# Antibody Fv variants against an HTH LytTR-type domain

The target is an HTH LytTR-type domain-containing protein from Bacteroidota.

Target (residues unprefixed): MRTHTNQMPNASKIAYPYLFEKCPPELADKPKYNVTIPTGDILFIEAQVNYSVIYQHHKPAKVFSITIKNLLPRLEAKANHFIRVHKAYIINIHYVAEYTNKFIILKSGKSIPISKRRWKEVNNALSTFGFYVKAA

Starting Fv (heavy chain H:, light chain L:, each numbered sequentially): VH: EVQLQQSGPVLVKPGASVKISCKASGYNFILNLLHWVRQSNGKSLEWIGRIIPYNSKTSYKHNFKDKASLTVDKSSSTAYMELHSLTSEDSAVYYCAREQLDYWGQGTTLTVSS VL: QAVVTQESALTTSPGETVTLTCRSSTGKVADDDFFNWVQEKPDHLFTGLIAGTGNRLPGVPARFSGSLIGDKAALTITGAQTEDEAIYFCALILDLGYVFGGGTKLTVL

Predicted starting complex, target first:
Amino acid sequence: MRTHTNQMPNASKIAYPYLFEKCPPELADKPKYNVTIPTGDILFIEAQVNYSVIYQHHKPAKVFSITIKNLLPRLEAKANHFIRVHKAYIINIHYVAEYTNKFIILKSGKSIPISKRRWKEVNNALSTFGFYVKAA
Amino acid sequence: EVQLQQSGPVLVKPGASVKISCKASGYNFILNLLHWVRQSNGKSLEWIGRIIPYNSKTSYKHNFKDKASLTVDKSSSTAYMELHSLTSEDSAVYYCAREQLDYWGQGTTLTVSS
Amino acid sequence: QAVVTQESALTTSPGETVTLTCRSSTGKVADDDFFNWVQEKPDHLFTGLIAGTGNRLPGVPARFSGSLIGDKAALTITGAQTEDEAIYFCALILDLGYVFGGGTKLTVL
């Protein structure tokens, strides 16, 4: 099994595209949100019933009234290192530390489950970035 | 409500082995990593290692690789730490803690005395 | 290996804002390094406060916040209360394990 560590650039040194270039339509009639989220700051996104929680590197999480189903295409338009691994989770591949056939373990120490039906796709994506699965 | 219930205090002689238990409730035991930490002299904390309950894979701090053995029993949602070849320097309070160190057991006091 | 350094003690008053800090002995924190904060109250009562450097754990009062300030992790208590008198440990994630600081004793007078 080959190994390759994908070094994440320091977010303060690299300009990343923003998730929202302007206030998304879903939030147009809400109190003014701080919609400034550099994609490089995103660790993972967790689905809640009618909203998403965006967990950030070194910053507090932000909550948006947008589902992860609707967020994923916006992320994919901005970068190739986001993947939906579970019905409730999108992860940033740049913050992966290791994974098994059941879990992704982020560099923050948080474990994120992988849906059984998504395993092949997730493993292929992580392998493309030079990661390897820990022996089951 | 998340709880981590540890086994009671232990007094043993040098050279002995001991097995400390940590029973989890109130959350999905299999889906969460579990860490073991010790506190010596009531002050300094040392990370010992962690276990992934799903597949029993372990990782240890280098100096604990020959001292500690971590296991789980999935059916009872219980984690175990066996400590080997005990010396007085191993006297401490030992804790299990859930991933991200959010919930901790009440601690197990280990006294190694001749 | 890495040594994590914290203030040994700090004193504050109820209602004041106090900031506890934590840094690695190497003098450099890689951008992908993460810190956790844990509170110890009397009789070995440990609870997590902050994970991922800035993410407040569920059930933790809003007065607790975590951040990265320069090369240090910071725990800020905005409007300290007498019940916040405790020992606070910082934990750096290194090689998927933890390196703890020596703890900061916070006194609230």

All structures and binding outcomes here are computed predictions, not assay measurements.

## Variant 1

The swaps are arginine in place of H:Leu31, glutamate in place of L:Asp33 and alanine in place of L:Gly54. The leucine packs on Phe103, the aspartate's backbone hydrogen-bonds to His58, and the glycine grazes Lys59 and Pro60.

This variant should bind more tightly than the starting design and becomes the reference. H:Arg31 packs on Pro113, L:Glu33 keeps the backbone bond, and L:Ala54 rests against His58, Lys59 and Pro60. Elsewhere, H:Lys57 gains a salt bridge to Glu98. Added packing may help, though no swap is isolated.

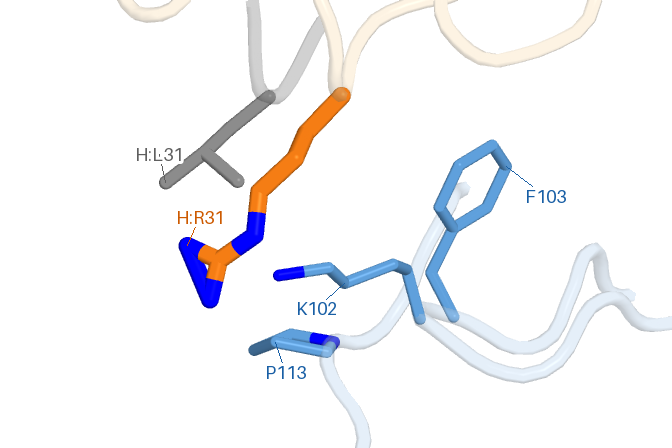
Arginine in place of H:Leu31, with the old side chain gray, the new one orange and target residues Lys102, Phe103 and Pro113 blue. These views use one predicted model apiece and draw its polar contacts as dashes; the text goes by what most predictions agree on, which may be fewer bonds.

## Variant 2

Aspartate goes in place of H:Gln100, which packs on Lys110 from CDR-H3.

When this swap is applied, contact with the target should weaken sharply. No reliable pose emerges. Despite the nearby positive charge, a short carboxylate may pack poorly and be costly to strip of water.

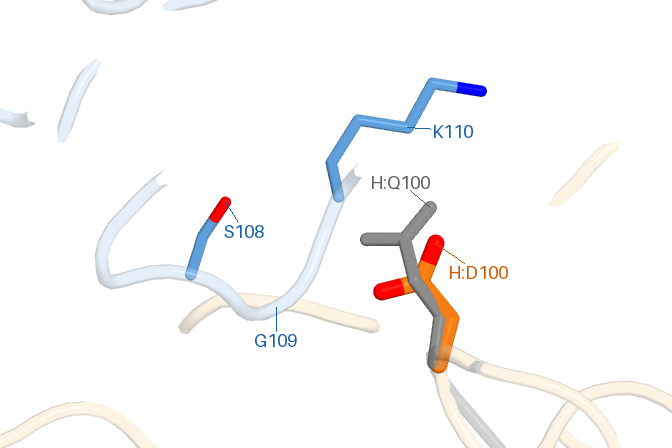
Aspartate in place of H:Gln100, overlaid on the reference pose near Ser108, Gly109 and Lys110.

## Variant 3

Tyrosine goes in place of both L:Phe34 and L:Ile93, and leucine in place of L:Ala54. The phenylalanine nestles among Leu43, His57, Tyr95, Lys107 and Ser108, the isoleucine skims Lys107 to Gly109, and the alanine meets His58 to Pro60.

With these swaps, engagement will likely be severely impaired. The binder finds no dependable placement. Every side chain grows, so crowding is plausible.

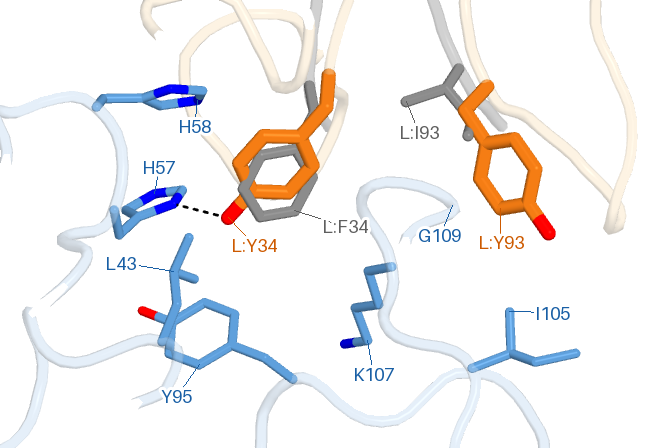
Tyrosines in place of L:Phe34 and L:Ile93, near Leu43, His57, Tyr95 and Lys107.

## Variant 4

This variant has alanine in place of H:Arg31, histidine in place of H:Gln100 and glycine in place of L:Asn55. The arginine packs on Pro113 and the glutamine on Lys110. The asparagine touches Tyr55 and hydrogen-bonds to the Ala61 backbone.

Should the binder carry these, its predicted affinity will fall steeply. The pose becomes uncertain, perhaps because alanine and glycine remove contacting side chains from both chains at once.

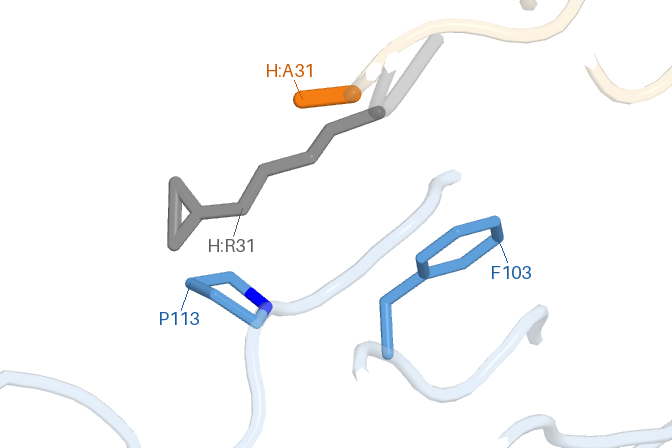
Alanine in place of H:Arg31, overlaid on the reference pose near Phe103 and Pro113.

## Variant 5

The swaps are threonine in place of H:Asn55, serine in place of L:Asp32 and tyrosine in place of L:Ala54. The asparagine grazes Thr100 and Ala136, the aspartate lies against Lys107, and the alanine against His58 to Pro60.

Carrying these, the binder is predicted to bind far worse than the reference. H:Thr55 packs on Thr100 and L:Tyr54 adds a hydrogen bond to the His58 backbone, while L:Ser32 leaves Lys107 and only brushes His57. Losing an acid beside that lysine may outweigh the new contacts.

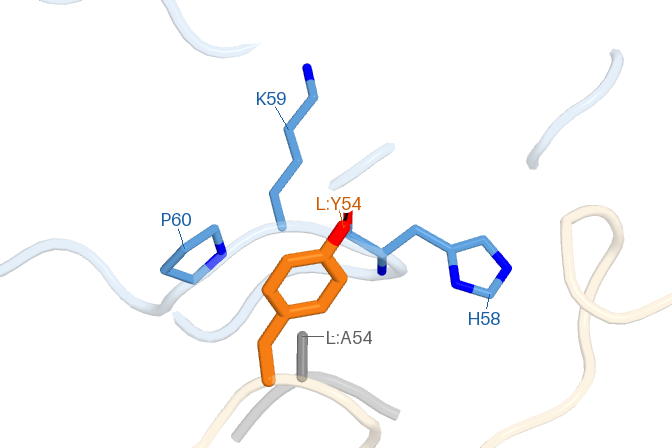
Tyrosine in place of L:Ala54, beside His58, Lys59 and Pro60.

## Variant 6

Serine goes in place of L:Leu94, a CDR-L3 residue with no lasting target contact.

I read this swap as a non-event for predicted binding, and the reference stands. Serine also stays clear of the target, which probably explains the tolerance. The bond from L:Asn55 to Ala61 disappears without evident cost.

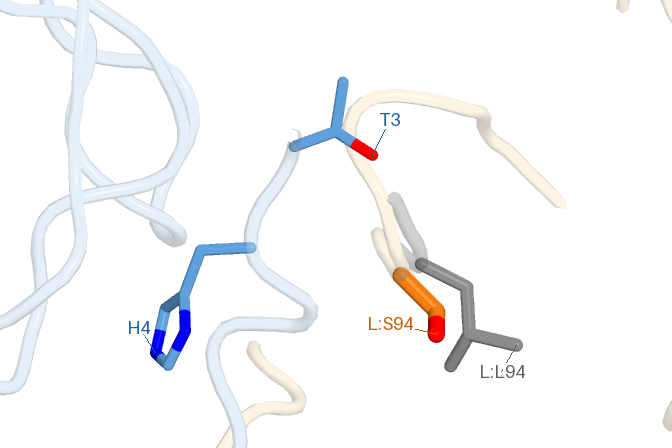
Serine in place of L:Leu94, shown with Thr3 and His4.

## Variant 7

Leucine goes in place of H:Tyr54, which packs on Thr100, Lys102 and Phe103 from CDR-H2 and hydrogen-bonds to Asn101.

This variant should bind much less tightly than the reference. No convincing complex forms. Branched leucine offers neither a flat ring nor a polar group, and this target loop may favor both.

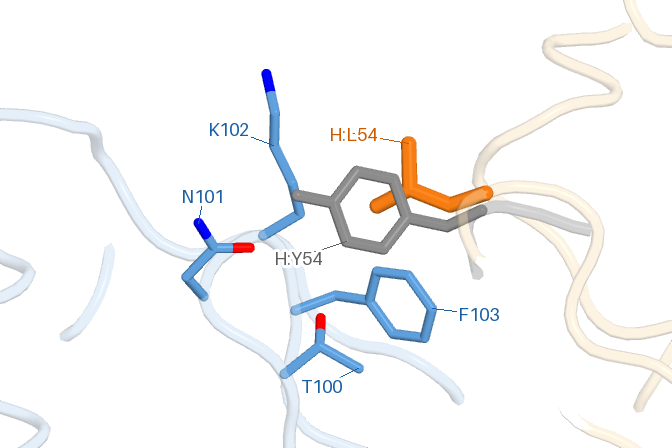
Leucine in place of H:Tyr54, overlaid on the reference pose near Thr100, Asn101, Lys102 and Phe103.

## Variant 8

Here glutamine goes in place of H:Arg50, threonine in place of H:Ile52 and histidine in place of L:Phe34. The arginine forms a salt bridge with Glu98, the isoleucine covers Phe103 and Ile105, and the phenylalanine sits against Leu43, Tyr95 and their neighbors.

When these are applied, contact should weaken drastically. The pose is unresolved. Removing a charge pair while making hydrophobic contacts more polar could explain this.

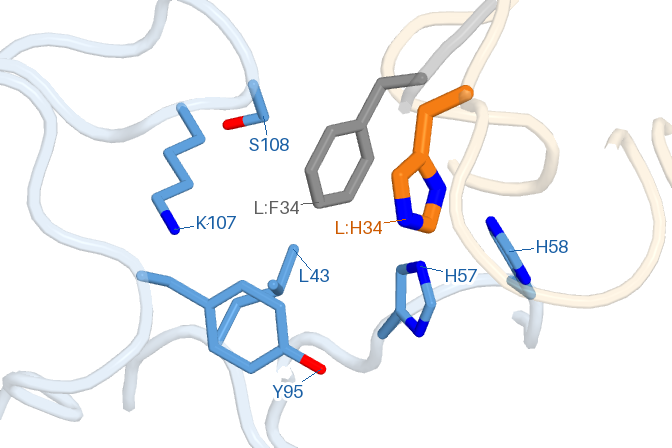
Histidine in place of L:Phe34, overlaid on the reference pose among Leu43, His57, Tyr95 and Lys107.

## Variant 9

The swaps are arginine in place of H:Lys57, asparagine in place of L:Asp32 and tyrosine in place of L:Ile93. The lysine pairs with Glu98 close to the like-charged Lys134, the aspartate meets Lys107, and the isoleucine skims Lys107 to Gly109.

If the binder takes these on, engagement will likely be badly impaired. No trustworthy pose results. Neutralizing L:Asp32 echoes variant 5 and L:Tyr93 echoes variant 3, so either is a suspect.

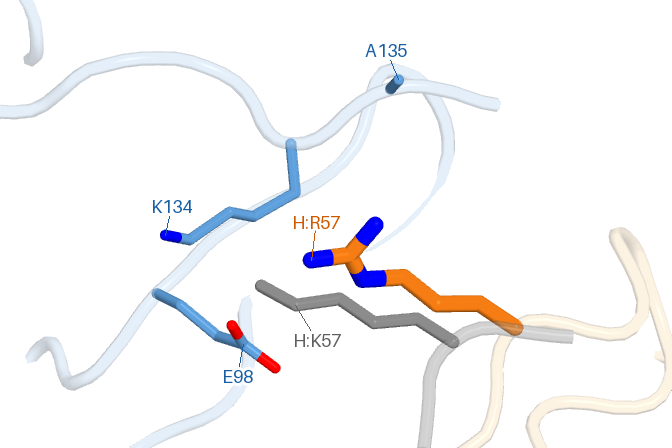
Arginine in place of H:Lys57, near Glu98, Lys134 and Ala135.

## Variant 10

Asparagine goes in place of H:Leu33, and methionine in place of both H:Tyr54 and H:Lys57. These residues contact Ile105, the Thr100 to Phe103 loop and Glu98, respectively.

With these swaps, predicted affinity will fall. H:Asn33 only grazes Ile105 and Ser111. H:Met54 keeps Lys102 and Phe103 but loses Thr100 and Asn101, and H:Met57 trades the salt bridge for packing on Lys134. New contacts elsewhere, including a salt bridge from L:Asp32 to Lys107, apparently cannot compensate.

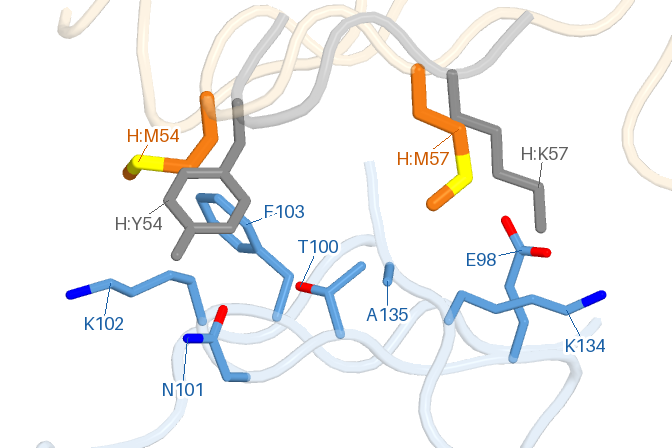
Methionines in place of H:Tyr54 and H:Lys57, near Glu98, Lys102, Phe103 and Lys134.

## Variant 11

This variant has valine in place of both H:Leu33 and L:Asn55, and histidine in place of H:Glu99. The leucine packs on Ile105, the asparagine meets Tyr55 and Ala61, and the glutamate hydrogen-bonds to the backbone and side chain of Ser111.

Carrying these, the binder is expected to bind worse than the reference. H:Val33 scarcely reaches Ile105, L:Val55 loses contact, and H:His99 bonds to the Gly109 backbone instead. H:Arg31 also loses its backbone bond to Ser111, suggesting a loosened hold on that strand.

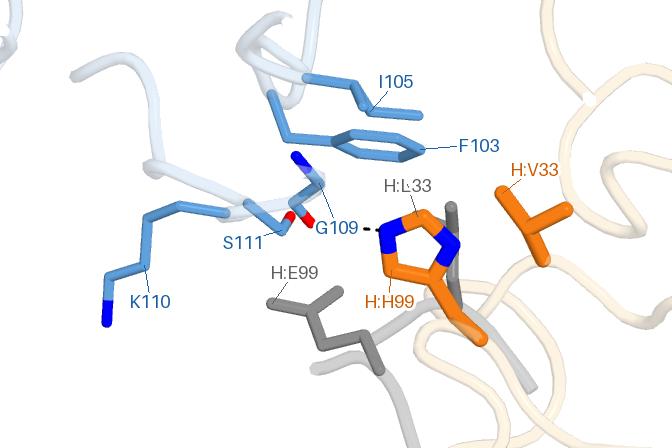
Histidine in place of H:Glu99 and valine in place of H:Leu33, near Ile105, Gly109 and Ser111.

## Variant 12

Glycine goes in place of H:Leu33, the CDR-H1 residue resting on Ile105.

The way I see it, this is a loss for predicted binding. Glycine makes no steady contact, and H:Glu99 stops packing on Ser111. Together with the asparagine and valine variants, this suggests that reaching Ile105 takes a hydrophobic side chain of leucine's length.

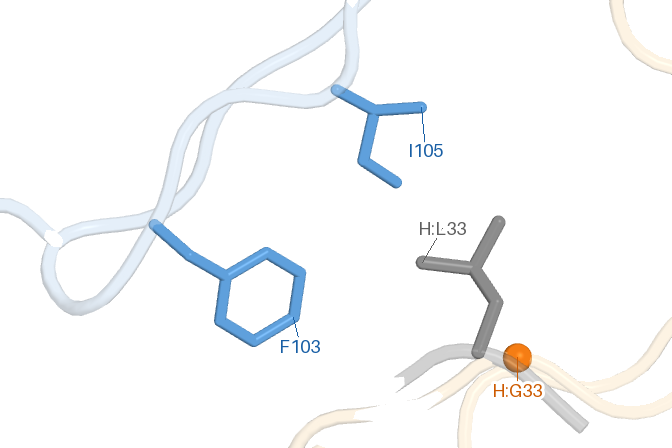
Glycine in place of H:Leu33, near Phe103 and Ile105.

## Variant 13

The swaps are glutamate in place of H:Ile30, phenylalanine in place of H:Ile52 and histidine in place of H:Tyr54. H:Ile30 grazes Phe103, H:Ile52 covers Phe103 and Ile105, and the tyrosine lies along Thr100 to Phe103.

This variant should bind more tightly and becomes the reference. H:Glu30 stays peripheral, H:Phe52 keeps the same partners, and H:His54 packs on Lys102 and Phe103 without the Asn101 bond. L:Asp32 forms a salt bridge with Lys107, as it also does in weaker variants. Phenylalanine may cover the hydrophobic patch better, but the contacts do not settle the cause.

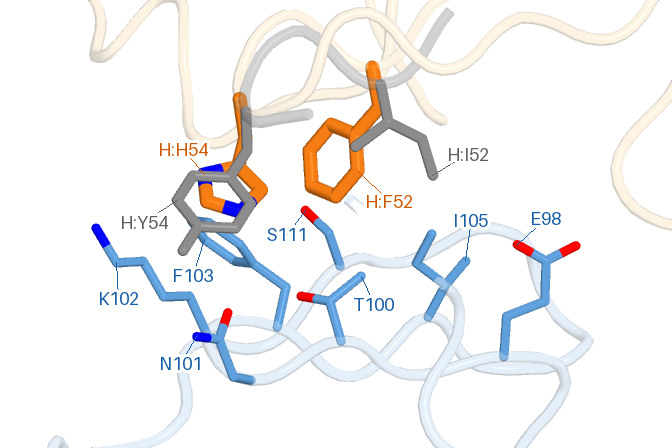
Histidine in place of H:Tyr54 and phenylalanine in place of H:Ile52, near Lys102, Phe103 and Ile105.

## Variant 14

Arginine goes in place of H:Lys57, which in the current reference only brushes Lys134.

When this swap is applied, contact should strengthen, and it is carried forward. H:Arg57 forms a salt bridge with Glu98 and packs on Lys134 despite their like charges, while H:His54 gains a hydrogen bond to Thr100. The long, broad guanidinium-tipped side chain probably reaches Glu98 more readily. Variant 9 may therefore reflect its other swaps or its different background.

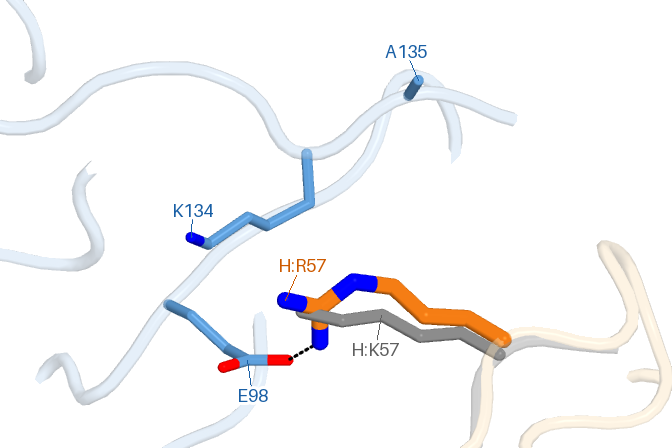
Arginine in place of H:Lys57, beside Glu98, Lys134 and Ala135.

## Variant 15

Leucine goes in place of H:Gln100, which still packs on Lys110.

If the binder takes this on, engagement will likely be preserved, so the reference stays. Leucine packs on Gly109 and Lys110. Set against the aspartate variant, this suggests that uncharged packing matters here more than the amide does.

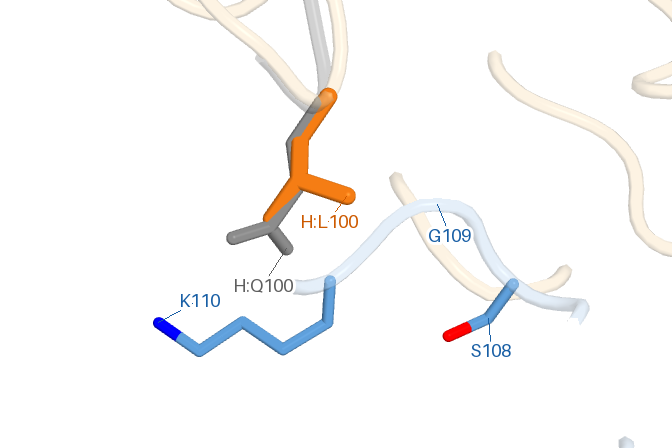
Leucine in place of H:Gln100, beside Ser108, Gly109 and Lys110.

## Variant 16

Tyrosine goes in place of both H:Asn55 and L:Glu33, and phenylalanine in place of L:Val29. The asparagine skims Thr100, Ala135 and Ala136, the glutamate's backbone bonds to His58, and the valine grazes His58.

Should the binder carry these, its predicted affinity will drop sharply. No credible pose is found, possibly because the added rings crowd the interface or distort CDR-L1.

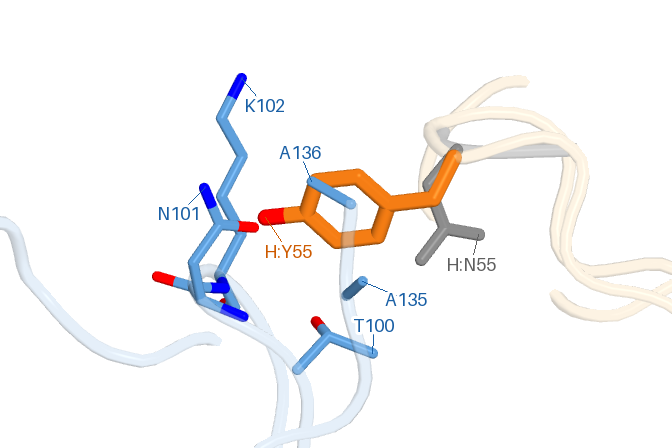
Tyrosine in place of H:Asn55, overlaid on the reference pose near Thr100, Ala135 and Ala136.

## Variant 17

The swaps are histidine in place of H:Arg57, leucine in place of L:Phe34 and alanine in place of L:Ile93. The arginine pairs with Glu98, the phenylalanine fills its site by Leu43 and Tyr95, and the isoleucine packs on Ser108.

Carrying these, the binder is predicted to bind far worse than the reference. Its placement is again uncertain. Shorter side chains probably forfeit both the salt bridge and light-chain packing.

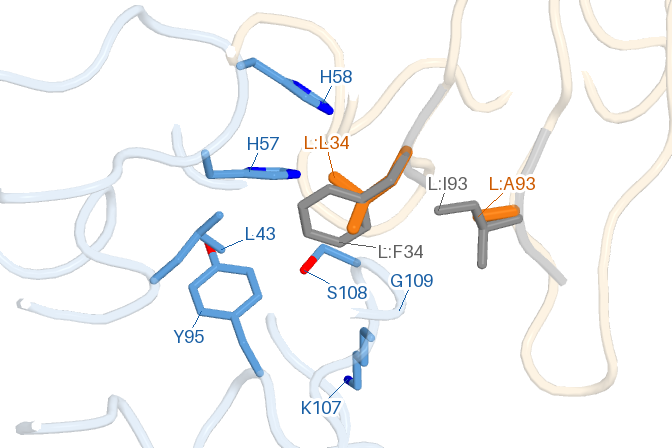
Leucine in place of L:Phe34 and alanine in place of L:Ile93, overlaid on the reference pose near Leu43, Tyr95 and Ser108.

## What the predictions favor

Variant 14 is the best design, combining its swap with those of variants 1 and 13. It has a confidently modelled interface and is predicted to bind far better than the starting Fv.

Final Fv: VH: EVQLQQSGPVLVKPGASVKISCKASGYNFERNLLHWVRQSNGKSLEWIGRIFPHNSRTSYKHNFKDKASLTVDKSSSTAYMELHSLTSEDSAVYYCAREQLDYWGQGTTLTVSS VL: QAVVTQESALTTSPGETVTLTCRSSTGKVADDEFFNWVQEKPDHLFTGLIAGTANRLPGVPARFSGSLIGDKAALTITGAQTEDEAIYFCALILDLGYVFGGGTKLTVL

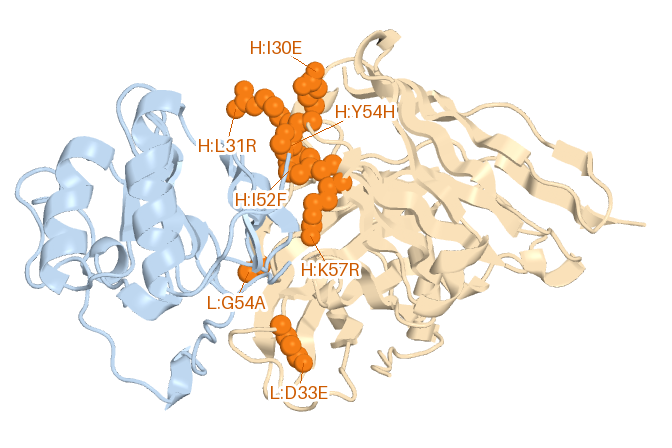
The final complex, with the target pale blue, the binder pale orange and side chains that differ from the start as orange spheres.

On the heavy chain, the predictions favor hydrophobic cover for Phe103 and Ile105 from H:Leu33 and H:Phe52, and a polar ring at H:54 against Thr100 to Phe103. They favor positive charges at Glu98, from H:Arg50 and especially H:Arg57, and an uncharged side chain at H:100 against Lys110. H:Glu99 and the backbone of H:Arg31 hold Ser111 through hydrogen bonds.

On the light chain, they favor phenylalanine at L:34 against Leu43, His57 and Tyr95, an acid at L:32 facing Lys107, and a small alanine at L:54 against His58 to Pro60. These preferences are less certain because each comes from combined swaps.

The clearest things to avoid are aspartate at H:100, leucine at H:54 and stripping the side chain from H:33. Replacing L:Phe34 or adding bulk at L:54 or L:93 also consistently accompanies much weaker predicted binding.